# A minibinder against a Bacillus cereus group protein

A tyrosine near the C-terminus of the target, Group-specific protein from the Bacillus cereus group, lies against the first helix of a 76-residue minibinder. All structures and binding outcomes described here are computed, and none is measured.

Target sequence: MAVYKVEFSYDSGNSAYVLVETDMTHVQITNHFGNKLTDCAAIGYVREGQSRILALNNVTSITIALLTTAPNAVNIKDFIYYGK

Starting binder: GEKFIINVGGITFVIEVFDFDPVDEDEVKNLERFSIAFFNDQFKGVSEKERKKLLKEFIKELKEFFEKLKKKKKNQ

The two are predicted to dock like this:
């Protein structure tokens, strides 16, 4: 299991991120979330006892970094995707 | 970005949007649609009667959030 910071950059220059735990390689997780930007309008997940939705409208790019440690990362299997 | 917090049925929902246009009917419909779908996912272990009661509360707060964003944009 590895932990990645998946950062979504928006048109405005603002960004949001999720912390993802997965067996995927860096290339695999990049392709995974890249495909989600094409097909999905939002991702849902639970972190630190909160049910969170992040809207993906107006995302222009993603940046993915491998992390050494990150508490409370969300397993990639536990994300819920809502289509366009 | 804009973040609103809805507390319903002992669950805290955090909905975060960036560059959201509250007067674009399609953006509002889509956000409402997937917010309700996510609500139902979070309460799938609750009776249908109780879930429908909680959904009414959730929708009320969600629509209040939309109106606040509309007023903010109108006043800019």
């Amino acid at each position: 299991m590895a932990v990645y910071k998946v950062e979504f950059s928006y048109d405005s220059g603002n960004s949001a991120y999720v912390l993802v735990e997965t067996d995927m390689t860096h290339v695999q997780i990049t392709n995974h979330f890249g495909n989600k930007l094409t097909d999905c309008a939002a991702i849902g997940y639970v972190r630190e006892g909160q049910s969170r939705i992040l809207a993906l409208n107006n995302v222009t790019s993603i940046t993915i970094a491998l992390l050494t440690t990150a508490p409370n990362a969300v397993n990639i299997k536990d994300f819920i995707y809502y289509g366009k | 970005g804009e973040k609103f917090i809805i507390n319903v049925g002992g669950i805290t929902f955090v909905i975060e949007v960036f560059d959201f246009d509250p007067v674009d009917e399609d953006e509002v419909k889509n956000l409402e649609r997937f917010s309700i779908a996510f609500f139902n996912d979070q309460f799938k272990g609750v009776s249908e009667k109780e879930r429908k009661k909680l959904l009414k509360e959730f929708i009320k707060e969600l629509k209040e959030f939309f109106e606040k964003l509309k007023k903010k944009k109108k006043n800019q």

That tyrosine is Y82. Beside it, the binder's second strand pairs with target S51, I53 and A55 through backbone hydrogen bonds, and the following binder loop reaches toward target Y10. Each mutant is made from, and compared with, the working design, meaning the best design so far. All substitutions are in the binder.

## The paired strand and the helix

E16R replaces a strand glutamate that rests against target L54 and forms backbone hydrogen bonds with I53 and A55. The prediction reads as a large loss in affinity, and the starting design is retained. The mutant cannot be placed reliably on the target, so no contacts are available to explain the loss.

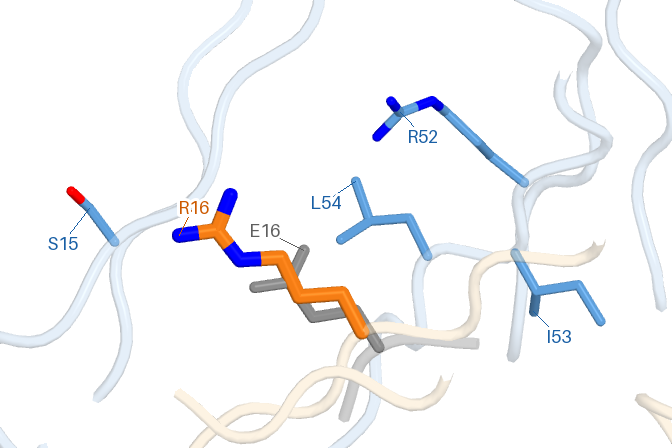
E16R, with the old side chain in gray, the new one in orange, and target S15, R52, I53 and L54 in blue. These views use one predicted model apiece and draw its polar contacts as dashes; the discussion ignores those that don't recur across predictions.

E27Q removes the charge from a helix residue that only grazes target N57. Should this substitution be made, recognition of the target is predicted to improve, and the mutant becomes the working design. Q27 has no persistent target contact, and binder F34 loses its contact with target I53. Neither change explains the gain.

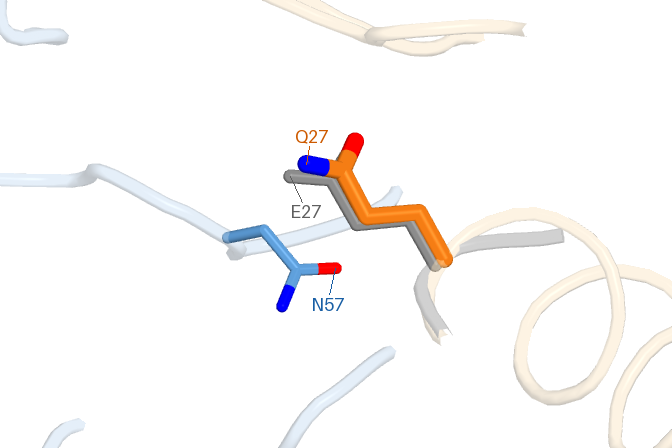
E27Q beside target N57.

F34I exchanges a helix phenylalanine, lying against target A41, A42 and Y82, for a branched aliphatic residue. In a word, the predicted result is better, and F34I is carried forward. I34 touches A42 and Y82, while binder F38 gives up a contact with target Y45. A smaller hydrophobic side chain may fit this patch more comfortably than a ring.

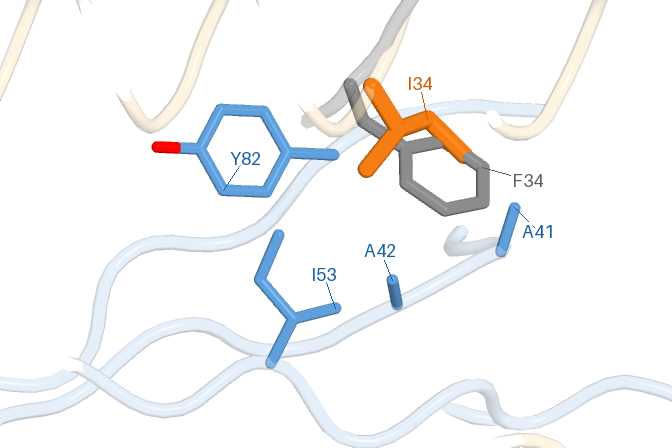
F34I with target A41, A42, I53 and Y82.

Q42Y replaces a helix glutamine that sits against target S51 and hydrogen-bonds to it. The computed result points to a large loss in affinity. No dependable binding arrangement emerges. A rigid ring plausibly cannot occupy the space where the flexible amide reaches the serine.

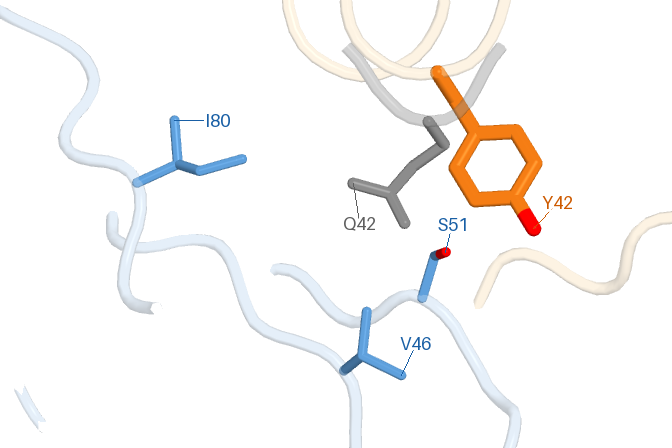
Q42Y with target V46, S51 and I80.

A37I enlarges a helix alanine in contact with target Y82. With this substitution, recognition is expected to continue essentially unaltered, and the working design keeps alanine. I37 also meets Y82, but its extra bulk finds no new partner.

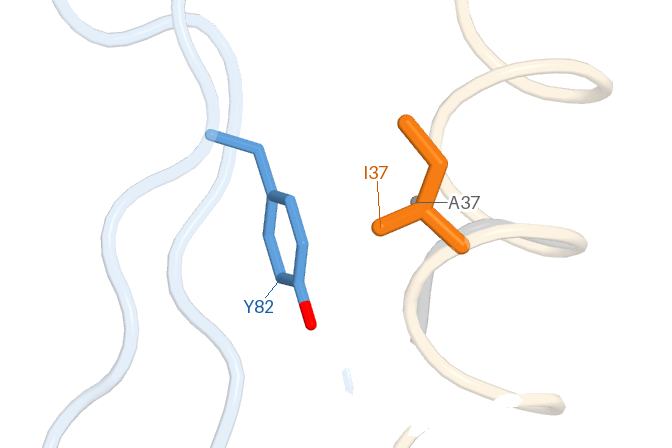
A37I against target Y82.

## The loops and the paired strand

F18W enlarges a loop residue nestled among target Y10, N14, S15, A16 and L54. Summed up briefly, predicted binding is far worse. The mutant has no well-defined position on the target, possibly because the indole is too large for the space these residues enclose.

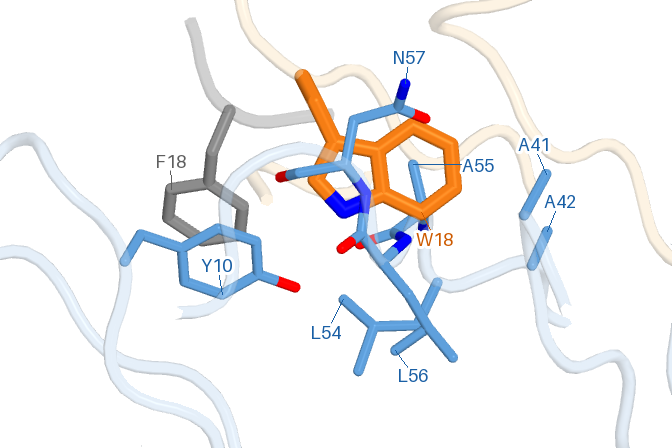
F18W laid onto the earlier design's pose, with target residues including Y10, L54, A55 and N57.

E16R is next made in the background of E27Q and F34I, where the glutamate still touches target L54 and pairs with I53 and A55. The prediction suggests no real difference in affinity, and E16 stays. R16 preserves the backbone pairing without touching L54. Binder V14 no longer contacts target R52, and binder K3 is no longer near that like charge. The contrast with the earlier E16R mutant suggests that tolerance for arginine depends on the rest of the binder.

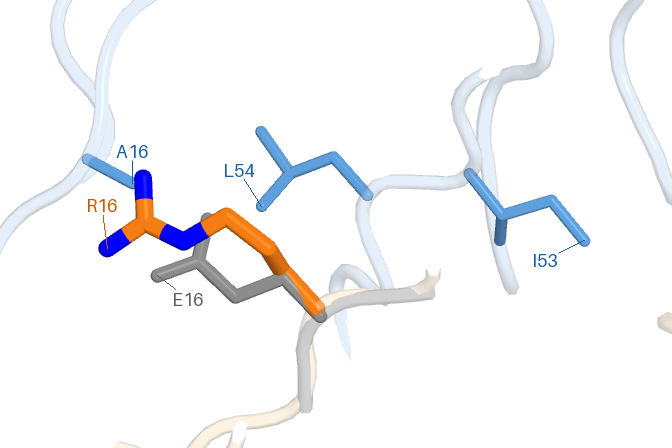
E16R with target A16, I53 and L54.

V14F replaces a strand valine that contacts target Q50 and R52 while its backbone bonds to S51 and I53. Should this change be made, recognition is predicted to deteriorate sharply. F14 retains the backbone bonds and the R52 contact but loses Q50, and binder K3 again parts from R52. The compact, β-branched valine probably suits the strand and its neighbors better, although the contact changes are modest for so large an effect.

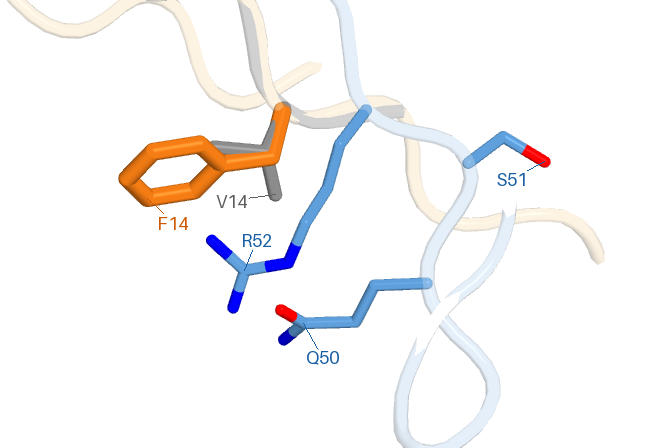
V14F with target Q50, S51 and R52.

G1A adds a methyl group to the N-terminal residue, which makes no consistent target contact. In a word, the modelled effect is neutral, and glycine is retained. A1 brushes target N14, apparently too lightly to matter.

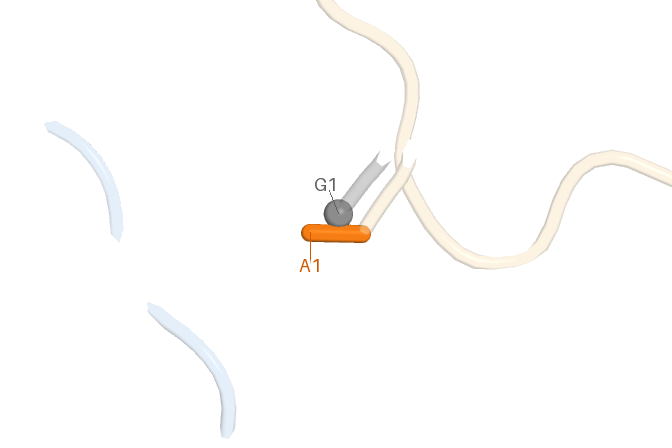
G1A, with no target residue near enough to be drawn.

V17L lengthens a strand residue that rests on target A55. The computed reading is that affinity probably changes little, so V17 remains. L17 makes only marginal contact with A55, which suggests that close packing here contributes little.

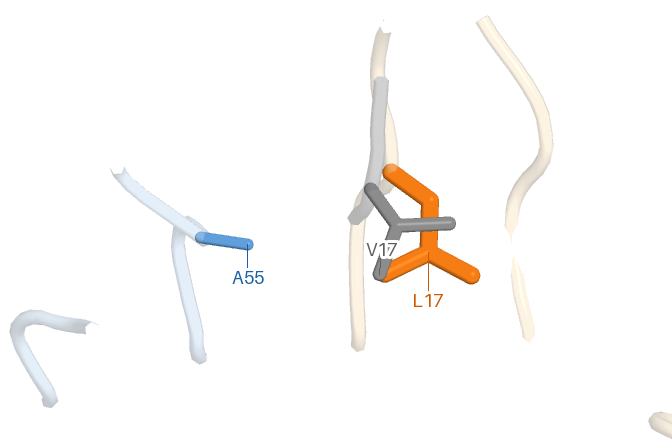
V17L beside target A55.

T12S removes a methyl group from a strand threonine that touches target Q50 and forms a backbone hydrogen bond with S51. With serine in place, recognition is expected to deteriorate. The backbone bond persists, but the Q50 contact disappears. The methyl group likely supplies that packing, and β-branching may also help keep the strand extended.

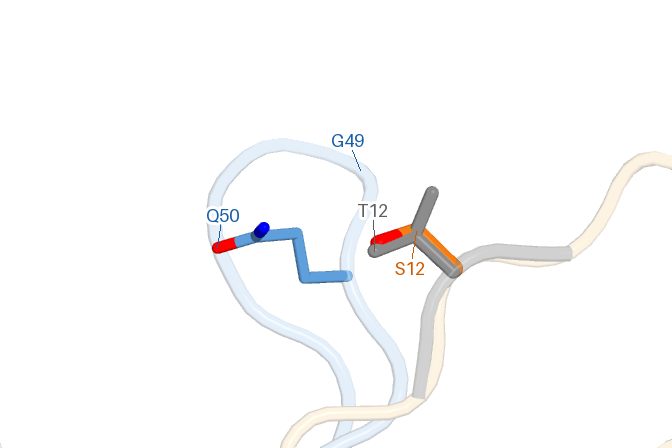
T12S with target G49 and Q50.

## The helix face over Y82

A37F places an aromatic ring where the helix alanine meets target Y82. The one-word summary of the prediction is worse. F37 still touches Y82 and gains no other partner. Since isoleucine is tolerated, the difficulty may lie in the reach and rigidity of the ring.

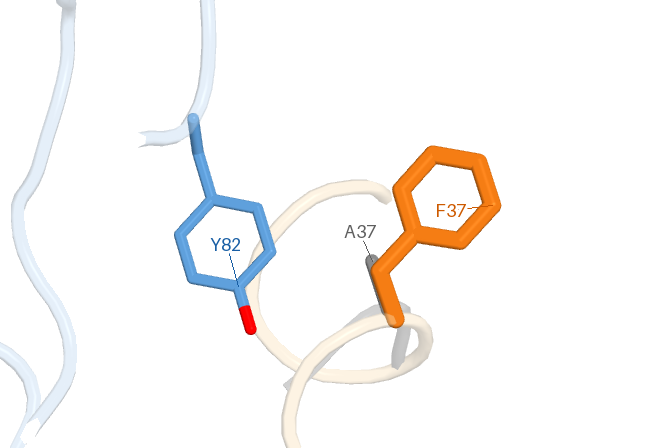
A37F against target Y82.

A37S adds a hydroxyl to the same alanine opposite target Y82. The prediction reads as a large loss in affinity. The binder adopts a different pose, in which S37 hydrogen-bonds to target T63. A polar group may be poorly accommodated against the tyrosine, and the new bond belongs to a less favorable arrangement overall.

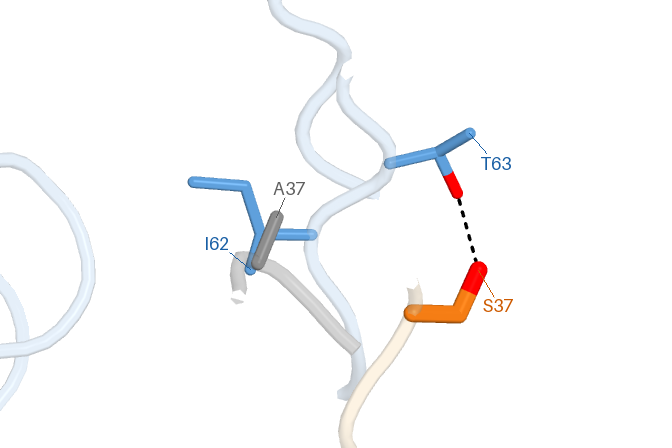
A37S with target I62 and T63, the old binder laid onto the new pose.

I34K introduces a positive charge where isoleucine contacts target A42 and Y82. Should lysine be installed, recognition is predicted to deteriorate severely. K34 lies against A41 and Y82 and hydrogen-bonds to the backbone of target G83, while binder R33 loses its own bond to G83. The lysine thus appears merely to take over a neighbor's interaction, at the likely cost of placing charge beside a hydrophobic patch.

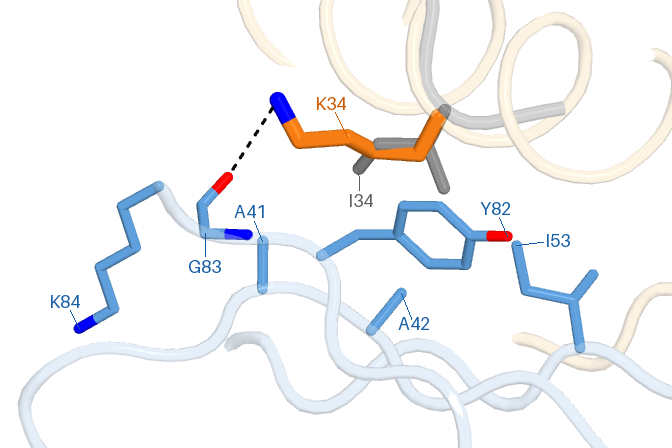
I34K with target A41, A42, I53, Y82, G83 and K84.

A37P substitutes proline for the alanine resting on target Y82. In short, modelled binding is far worse. P37 keeps the Y82 contact, but binder F13, I34 and F38 lose their contacts with target S51, A42 and G44, respectively. Proline lacks the amide hydrogen needed for helical hydrogen bonding, so a distorted helix could account for these scattered losses.

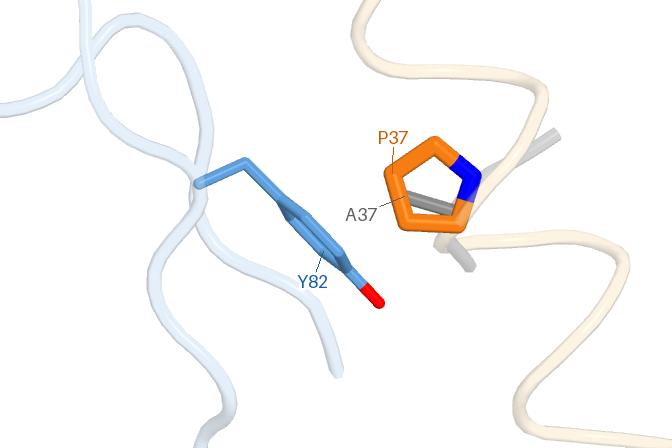
A37P against target Y82.

## The flanks of the paired strand

F18H puts a smaller, more polar ring at the loop position that contacts target Y10, N14, S15, A16 and L54. The computed result points to a gain in affinity, and F18H joins the working design. H18 stays against Y10, N14 and A16 while releasing S15 and L54. Together with the tryptophan result, this suggests that a compact ring suits this partly polar site, even though it touches less of the target.

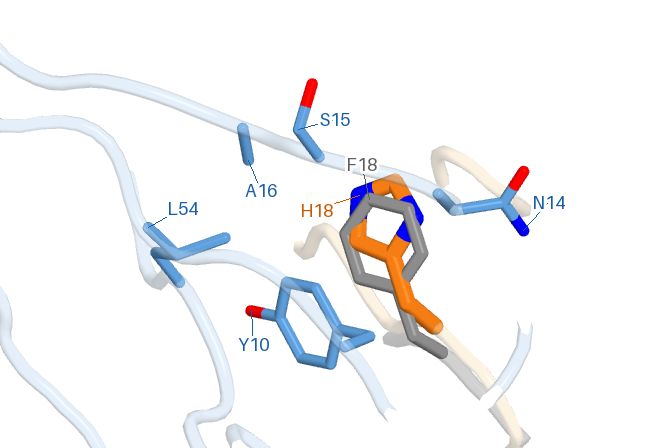
F18H with target Y10, N14, S15, A16 and L54.

I11V shortens a strand residue in glancing contact with target S51. Should it be made, recognition is expected to continue much as before, and I11 is kept. V11 skims S51 in the same way, consistent with a peripheral position.

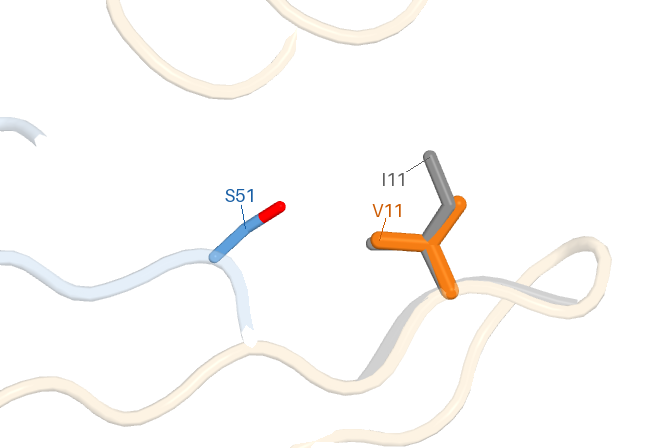
I11V beside target S51.

## The interface as a whole

The best design overall carries E27Q, F34I and F18H. It is predicted to bind far better than the starting design, and its interface is modelled with confidence.

Final binder: GEKFIINVGGITFVIEVHDFDPVDEDQVKNLERISIAFFNDQFKGVSEKERKKLLKEFIKELKEFFEKLKKKKKNQ

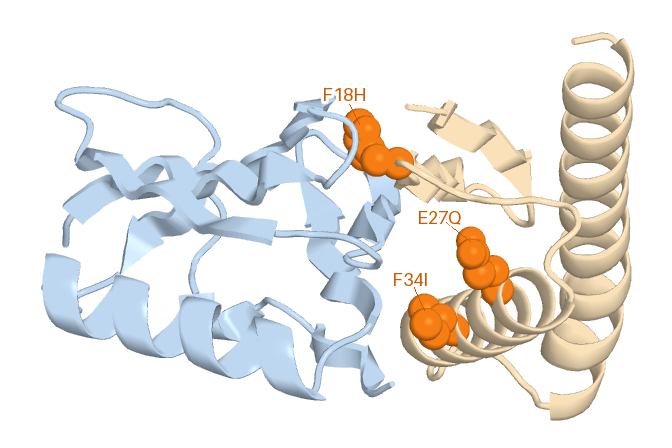
The final complex, with the target in pale blue, the binder in pale orange, and the side chains that differ from the start as orange spheres.

The predictions favor a binder strand whose positions 12, 14 and 16 pair with the backbone of target S51, I53 and A55. Compact β-branched residues that reach target Q50 are preferred, with threonine over serine at 12 and valine over phenylalanine at 14. Glutamate is the safer choice at 16, since arginine is neutral in one background and strongly unfavorable in another. In the loop, position 18 favors histidine against target Y10, N14 and A16, and disfavors tryptophan. Binder D19 hydrogen-bonds to target D11, S12 and N58, although no mutant tests it.

On the helix, the predictions favor modest nonpolar side chains over target Y82: isoleucine at 34 and alanine at 37, where isoleucine also serves. Glutamine is preferred to tyrosine at 42, where it bonds to target S51, and to glutamate at 27, for reasons the contacts do not reveal. Binder R33, F38 and D41 complete this face but are not varied. The choices to avoid over Y82 are lysine at 34 and phenylalanine, serine or proline at 37.